The target is a DUF3718 domain-containing protein from Alteromonas, with this sequence: MNYFKLAGVIAALSVSSQIKAQDIQFVAADNSQETKLCVSAVNNELDTMKGQLFRMGMGDAVRRNVNRITCNDMSVAKFAHKYRAQDTFVYLNNRSAYGNKAKPSVTINDLAQTNSSDEPIIVYVSSAR

Its site is mostly helical, and the starting binder is this antibody Fv: VH: QVQLQESGPGLVKPSETLSLTCTVSGFISDQDLWHWVRQAPGKGLEWLGVILGDGNTKYNTPFTSRLTISVDTSKNQFSLKLSSVTAADTAVYYCARGIAGGFEHWGQGTLVTVSS VL: EIVLTQSPDFQSVTPKEKVTITCRASQSVDSDLHWYQQKPDQSPKLLIKHASTLLSGIPSRFSGSGSGTDFTLTINSLEAEDAATYYCQQWDSGPLTFGQGTKLEIK

Structure prediction before any mutation:
Amino acid sequence: MNYFKLAGVIAALSVSSQIKAQDIQFVAADNSQETKLCVSAVNNELDTMKGQLFRMGMGDAVRRNVNRITCNDMSVAKFAHKYRAQDTFVYLNNRSAYGNKAKPSVTINDLAQTNSSDEPIIVYVSSAR
Amino acid sequence: QVQLQESGPGLVKPSETLSLTCTVSGFISDQDLWHWVRQAPGKGLEWLGVILGDGNTKYNTPFTSRLTISVDTSKNQFSLKLSSVTAADTAVYYCARGIAGGFEHWGQGTLVTVSS
Amino acid sequence: EIVLTQSPDFQSVTPKEKVTITCRASQSVDSDLHWYQQKPDQSPKLLIKHASTLLSGIPSRFSGSGSGTDFTLTINSLEAEDAATYYCQQWDSGPLTFGQGTKLEIK
């Protein structure tokens, strides 16, 4: 629950603080299945990501692949968490080994930073096995 | 919008190879998962295997020695071959498309009878 | 390999009554459990995905619940057109498996 209740701050018309969601475009650095998984994870595309995990071992190796693959030097769960991909994060985190888990919390300060440009921030996504 | 249609012989002799083709209307991508499922008369559904558009396959354990699934992306088709058939292979055979949310698209099914 | 066991195998029901069908998995499948309806001489039709998400075009009298190993399909006011065989199916891990089916008939 976001508690930005502005009822008590109605008179702040002359000083308007706007918090915008950052426009982030994730660009795959290569065409590997691992990198495609990373992109689906960070874009919160749960059904697509599950299909990709299924394809990597045809269902036999989902937990192994969740734990062996890194995305931009993070576990897939931590990568999804960093960019607030909540649905994929929950799925990945539940299948992650202890050292690959992130605590399920959201830090507003890190993602509430505004970008005054109309251009999206480009994040290149690469994977390692 | 995606439609699947099975085709192939409805009668196959014991010990021979059952061969079916699924024709897909629409686009086959290398990310799609294409499945074969069968149902013996009066029985439940049995998953046979899956193929991706790039040719990678996975077969259900009882079928690993007899089953071949293949894809022809230029014709929007994928195929099933099941060798050394017996009467136990008599079933309705379905092709189906699914990614991870279940099988949303099914062919109409085709009955294949294994009989002399 | 995950075995799905449905209950009951068969049920004869009066129209307008509530029907409950269960599916038990031999190990956790999280929410990766789907429900299908199959009428005689027809292909299976996906009703509910991910345990509880009703597909577009499916009547609201159908609902699903559960996670882990125990799942339920509910029909809250049975109609004559609901006479069919119902299957659960898991997509947690390969090989993909179906329950044995539950046949509903109208009295």
């Amino acid at each position: 629950m976001n508690y930005f209740k502005l009822a008590g701050v109605i008179a702040a018309l002359s000083v308007s603080s706007q918090i915008k969601a950052q426009d982030i475009q994730f660009v795959a650095a290569d065409n590997s299945q691992e990198t495609k998984l990373c992109v689906s994870a960070v874009n919160n595309e749960l059904d697509t990501m599950k299909g990709q995990l299924f394809r990597m071992g045809m269902g036999d190796a989902v937990r192994r692949n969740v734990n062996r693959i890194t995305c931009n030097d993070m576990s897939v769960a931590k990568f999804a968490h960093k960019y607030r991909a909540q649905d994929t994060f929950v799925y990945l985190n539940n299948r992650s080994a202890y050292g690959n888990k992130a605590k399920p919390s959201v830090t507003i300060n890190d993602l509430a930073q505004t970008n005054s440009s109309d251009e999206p921030i480009i994040v290149y996504v690469s994977s390692a096995r | 919008q995606v439609q699947l249609q099975e085709s192939g012989p409805g009668l196959v002799k014991p010990s021979e190879t059952l061969s079916l083709t699924c024709t897909v209307s629409g686009f086959i991508s290398d990310q799609d998962l294409w499945h074969w499922v069968r149902q013996a008369p009066g029985k439940g559904l049995e998953w046979l295997g899956v193929i991706l558009g790039d040719g990678n396959t996975k077969y259900n354990t009882p079928f690993t020695s007899r089953l071949t699934i293949s894809v022809d992306t230029s014709k929007n088709q994928f195929s099933l071959k099941l060798s050394s058939v017996t009467a136990a292979d008599t079933a309705v055979y379905y092709c189906a498309r699914g990614i991870a949310g279940g099988f949303e698209h099914w062919g109409q099914g085709t009955l294949v009878t294994v009989s002399s | 390999e995950i075995v799905l066991t449905q209950s009951p195998d068969f049920q004869s029901v009066t129209p307008k009554e509530k029907v409950t069908i269960t599916c038990r998995a031999s190990q956790s499948v999280d929410s990766d459990l789907h429900w299908y309806q199959q009428k005689p001489d027809q292909s299976p039709k996906l009703l509910i995905k991910h345990a509880s998400t009703l597909l577009s075009g499916i009547p609201s009298r159908f609902s699903g619940s559960g996670s882990g190993t125990d799942f339920t399909l509910t029909i809250n006011s049975l109609e004559a057109e609901d006479a069919a065989t119902y299957y659960c199916q898991q997509w947690d891990s390969g090989p993909l498996t179906f329950g044995q089916g539950t046949k509903l008939e109208i009295k």

Numbering is sequential along each chain. Binder residues are marked heavy or light, and all others are the target's. The site offers hydrophobic F54 and M58 among charged D47, K50, R55, D60 and R95. Every structure and binding verdict here is a computed prediction, not a measurement. Each mutant is built on the incumbent, the best design so far.

Where is the mutant with L to E at heavy position 52 and K to Y at heavy position 58 predicted to stand against the start?

Result: Behind it. In CDR-H2, heavy L52 rests against R55, while heavy K58 lies on M58 and pairs with D60. The mutant cannot be placed reliably, so losing that salt bridge is only a possible cause.

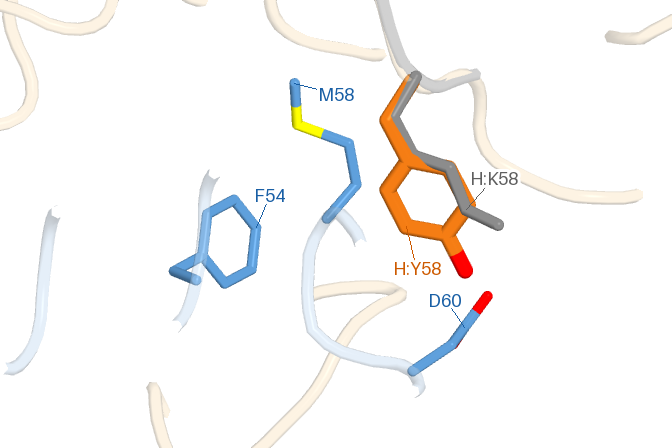
K to Y at heavy position 58 is overlaid on the earlier pose near F54, M58 and D60, with the old side chain gray, the new orange and the target blue. Only one of the repeated predictions is pictured each time, with dashes for its possible hydrogen bonds; the text goes by what most predictions agree on, which may be fewer bonds.

Do Q to I at heavy position 31 and L to S at heavy position 52 give better predicted affinity?

Result: Yes, and both are kept. In CDR-H1, a backbone hydrogen bond from heavy Q31 to R55 gives way to a glancing contact, and heavy S52 only grazes R55 and M58. However, heavy N56 now meets M58 and light W91 meets F54, suggesting that the gain comes from neighbors settling onto the hydrophobic patch.

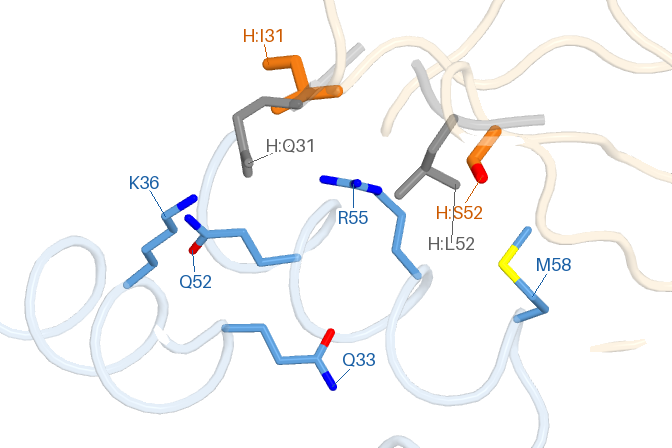
Q to I at heavy position 31 and L to S at heavy position 52 appear with Q52, R55 and M58.

What happens to modeled binding with D to L at heavy position 30 and A to T at heavy position 100?

Result: It is roughly unchanged, so the incumbent stays. Heavy position 30 still brushes R55, and heavy position 100, in CDR-H3, still leans on K50. Light H50 loses a hydrogen bond to K50.

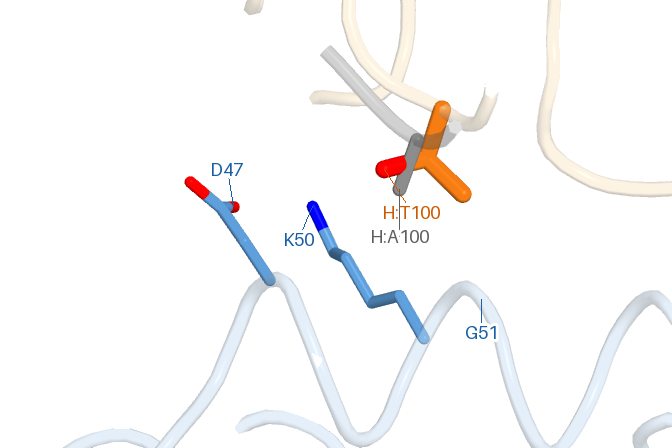
A to T at heavy position 100 appears with D47, K50 and G51.

Where do L to Y at heavy position 33 and L to F at light position 96 leave predicted binding?

Result: Far behind the incumbent. Both leucines, in CDR-H1 and CDR-L3, press against F54, and heavy L33 also meets R55. Rings may crowd this spot, though there is no dependable pose to confirm it.

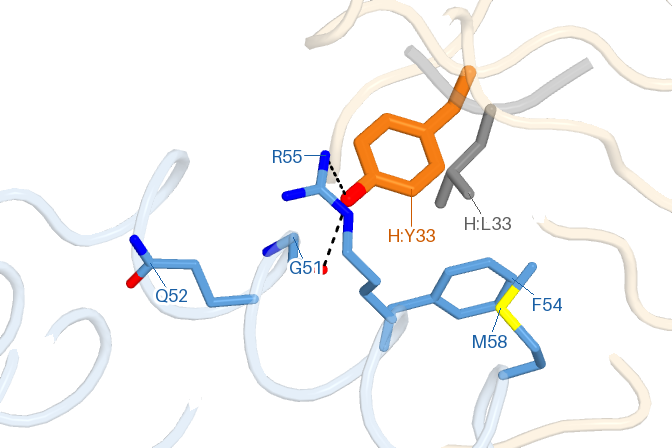
L to Y at heavy position 33 appears with F54, R55 and M58.

Is better affinity expected from L to F at heavy position 33 and D to N at light position 30?

Result: No, much poorer, and the pose is uncertain. A ring again replaces the leucine beside F54, while CDR-L1 loses a charge that pairs with R95. Either could hurt.

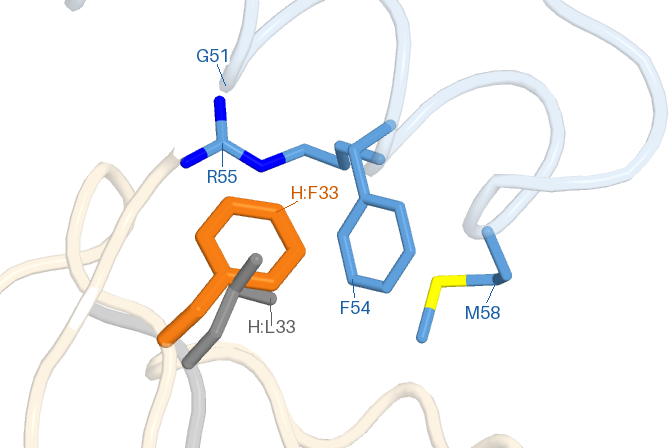
L to F at heavy position 33 appears with G51, F54 and R55.

How does computed binding respond to L to F at heavy position 33 and G to R at light position 94?

Result: It weakens sharply, leaving no trustworthy pose. Light G94, in CDR-L3, hydrogen-bonds backbone to backbone with G59, a close approach that arginine might obstruct. The recurring phenylalanine is also suspect.

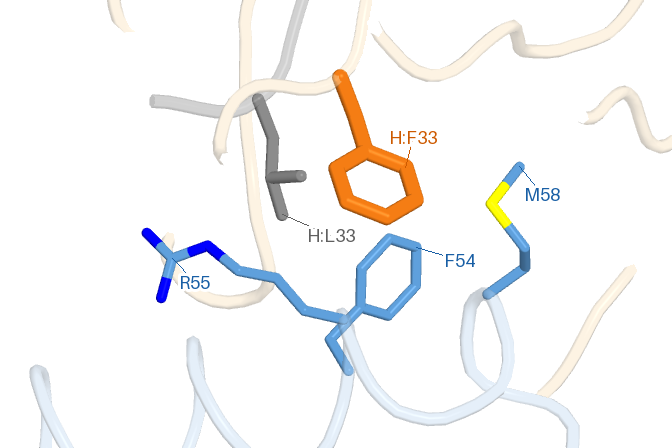
L to F at heavy position 33 appears with F54, R55 and M58.

Where does the mutant with L to H at heavy position 33 and D to S at heavy position 54 rank in predicted binding?

Result: Far behind the incumbent. Histidine puts a polar ring where leucine meets F54, and serine cannot keep the salt bridge from heavy D54 to R55. With the pose unresolved, both explanations are tentative.

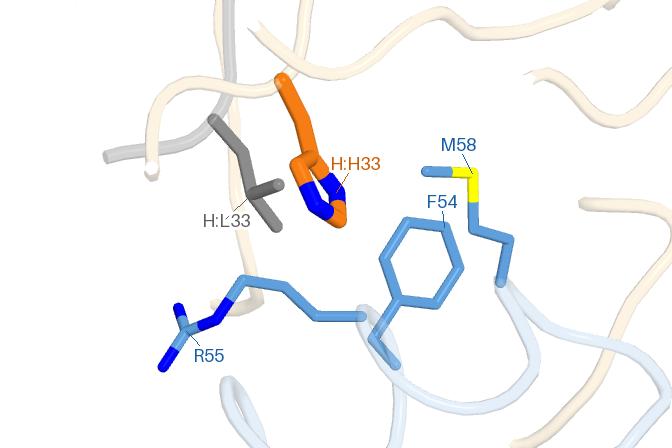
L to H at heavy position 33 appears with F54, R55 and M58.

Do S to A at heavy position 52 and N to K at heavy position 56 raise modeled affinity?

Result: Yes, and this mutant becomes the incumbent. Heavy position 52 still skims R55 and M58, and heavy position 56 still lies against M58, so the contacts do not explain the gain. Alanine's methyl and lysine's long hydrocarbon stem may suit methionine better.

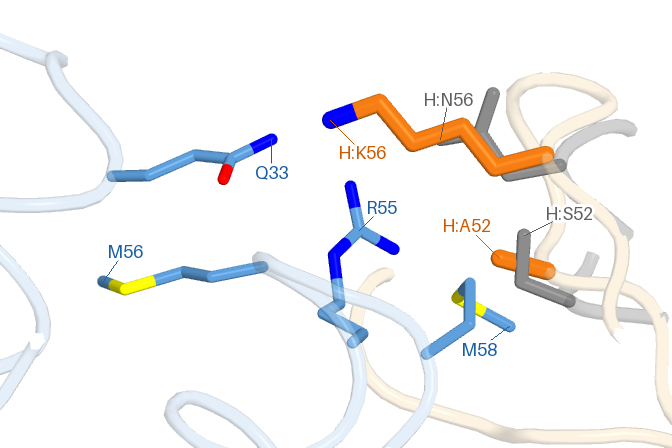
S to A at heavy position 52 and N to K at heavy position 56 appear with R55 and M58.

What is binding expected to do with D to N at heavy position 54 and I to L at heavy position 99?

Result: It gets much weaker, with no clear placement. Asparagine removes a charge paired with R55, while leucine reshapes a CDR-H3 side chain that just reaches D47 and G51. The charge seems the likelier cause, but neither substitution is tested alone.

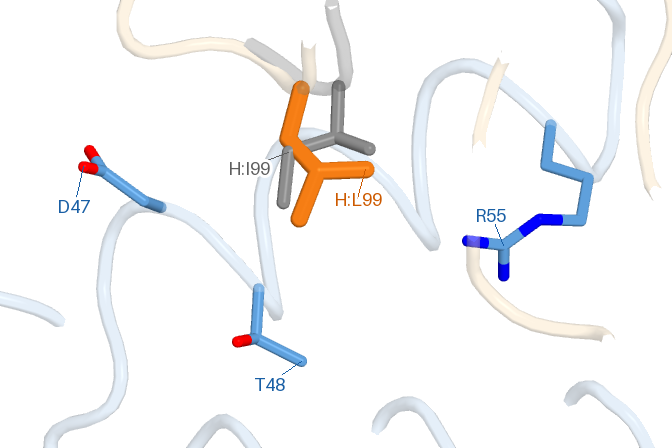
I to L at heavy position 99 appears with D47, T48 and R55.

Where do K to N at heavy position 58 and I to K at heavy position 99 put computed binding?

Result: Behind the incumbent. Heavy N58 stays against M58 and hydrogen-bonds to its backbone, and heavy A52 gains packing there too. This apparently fails to offset losing the D60 salt bridge and the faint contacts of heavy position 99.

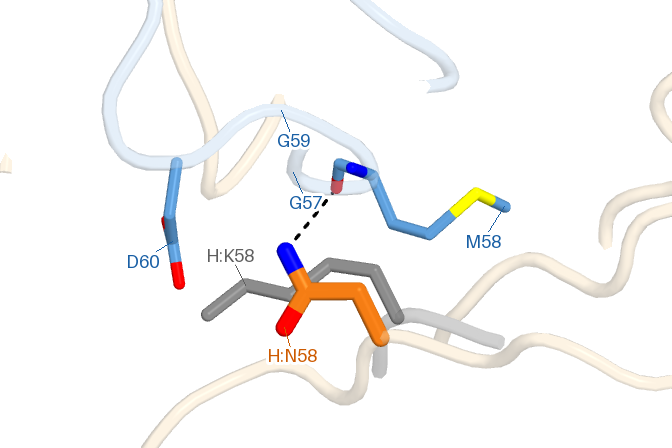
K to N at heavy position 58 appears with M58, G59 and D60.

Does G to Y at heavy position 102 give better predicted affinity than the incumbent has?

Result: Yes, far better, and it is carried forward. This CDR-H3 glycine makes no lasting contact, whereas tyrosine, with its broad ring and hydroxyl, both lies against D47 and hydrogen-bonds to it. Elsewhere, heavy I31 settles onto G51 and Q52, and heavy D30 replaces heavy D54 as the partner of R55. Heavy K58 leaves M58, and light H50 loses a hydrogen bond to D47. The substitution earns the credit, though some benefit may come through these shifts.

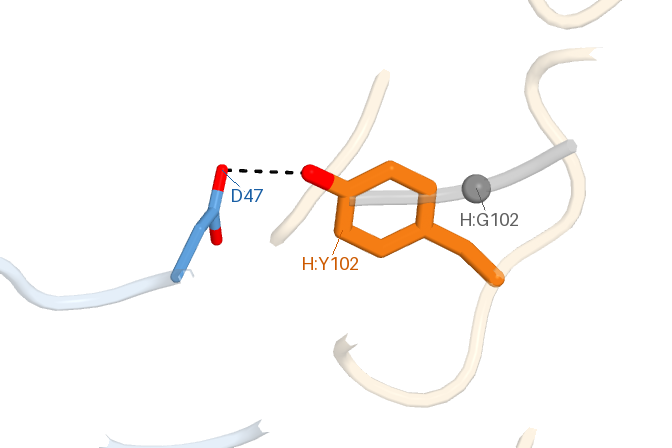
G to Y at heavy position 102 appears with D47.

What happens to modeled binding with L to T at heavy position 33 and A to D at heavy position 100?

Result: It falls steeply, and no convincing pose emerges. Shorter, polar threonine may not cover F54, R55 and M58 as leucine does. Heavy A100 touches D47 as well as K50, with a backbone hydrogen bond to the latter, so aspartate could be repelled despite the nearby lysine.

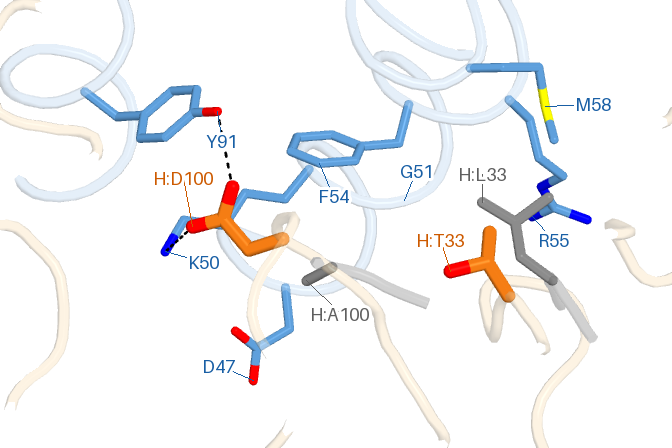
L to T at heavy position 33 and A to D at heavy position 100 appear with D47, K50, F54 and R55.

Where is the mutant with A to D at heavy position 100 and D to S at light position 32 expected to stand in binding?

Result: Far behind the incumbent, with its pose in doubt. An acid again replaces the alanine beside D47, and CDR-L1 gives up the aspartate bridging K50 and R95. Both could contribute.

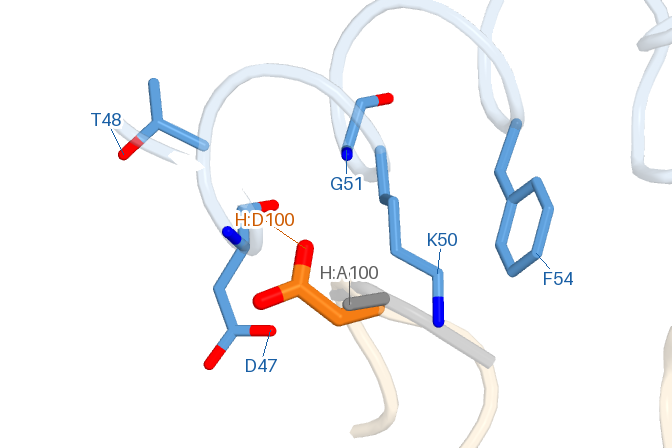
A to D at heavy position 100 is overlaid on the earlier pose near D47, K50 and G51.

Does D to S at light position 32 alone improve predicted affinity?

Result: No, it is poorer. Serine hydrogen-bonds to K50 but forfeits the salt bridges to K50 and R95. Heavy I31 also loses packing, and R55 returns from heavy D30 to heavy D54. The drop is smaller than the previous mutant's, implying that heavy D100 adds its own harm.

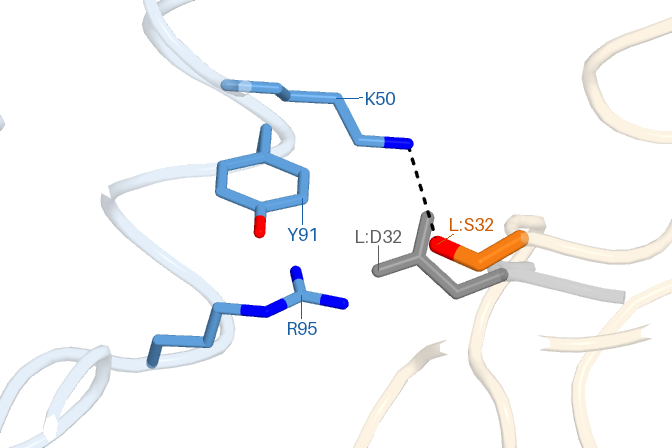
D to S at light position 32 appears with K50, Y91 and R95.

The best design carries heavy I31, A52, K56 and Y102. It is predicted to bind far better than the start, with moderate confidence in its modeled interface: VH: QVQLQESGPGLVKPSETLSLTCTVSGFISDIDLWHWVRQAPGKGLEWLGVIAGDGKTKYNTPFTSRLTISVDTSKNQFSLKLSSVTAADTAVYYCARGIAGYFEHWGQGTLVTVSS VL: EIVLTQSPDFQSVTPKEKVTITCRASQSVDSDLHWYQQKPDQSPKLLIKHASTLLSGIPSRFSGSGSGTDFTLTINSLEAEDAATYYCQQWDSGPLTFGQGTKLEIK

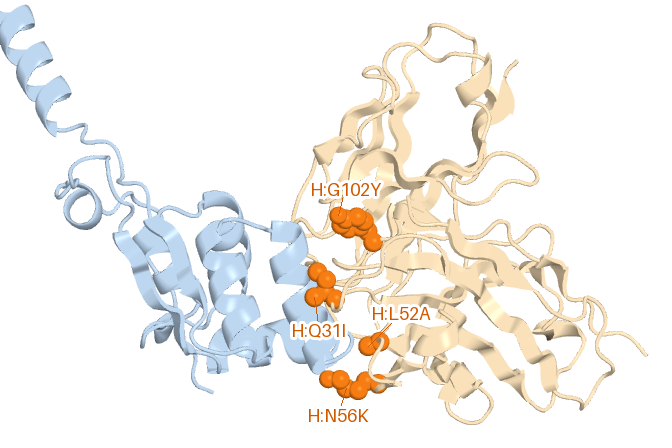
The final complex shows the target in pale blue, the binder in pale orange and the substituted side chains as orange spheres.

The predictions favor covering F54 and M58 with heavy L33 and light W91, supported at M58 by small heavy A52 and long heavy K56, while hydrophobic heavy I31 lies along the helix at G51 and Q52. The clearest gain is tyrosine at heavy position 102, reaching D47. Around this core they favor complementary charges: acids at light positions 30, 32 and 92 for R95 and nearby basic residues, an acid at heavy position 30 or 54 for R55, heavy K58 for D60 and light K49 for D47. They argue against neutralizing those charges, placing aspartate at heavy position 100, or trading heavy L33 for a ring or threonine, although that leucine is only ever replaced alongside another substitution.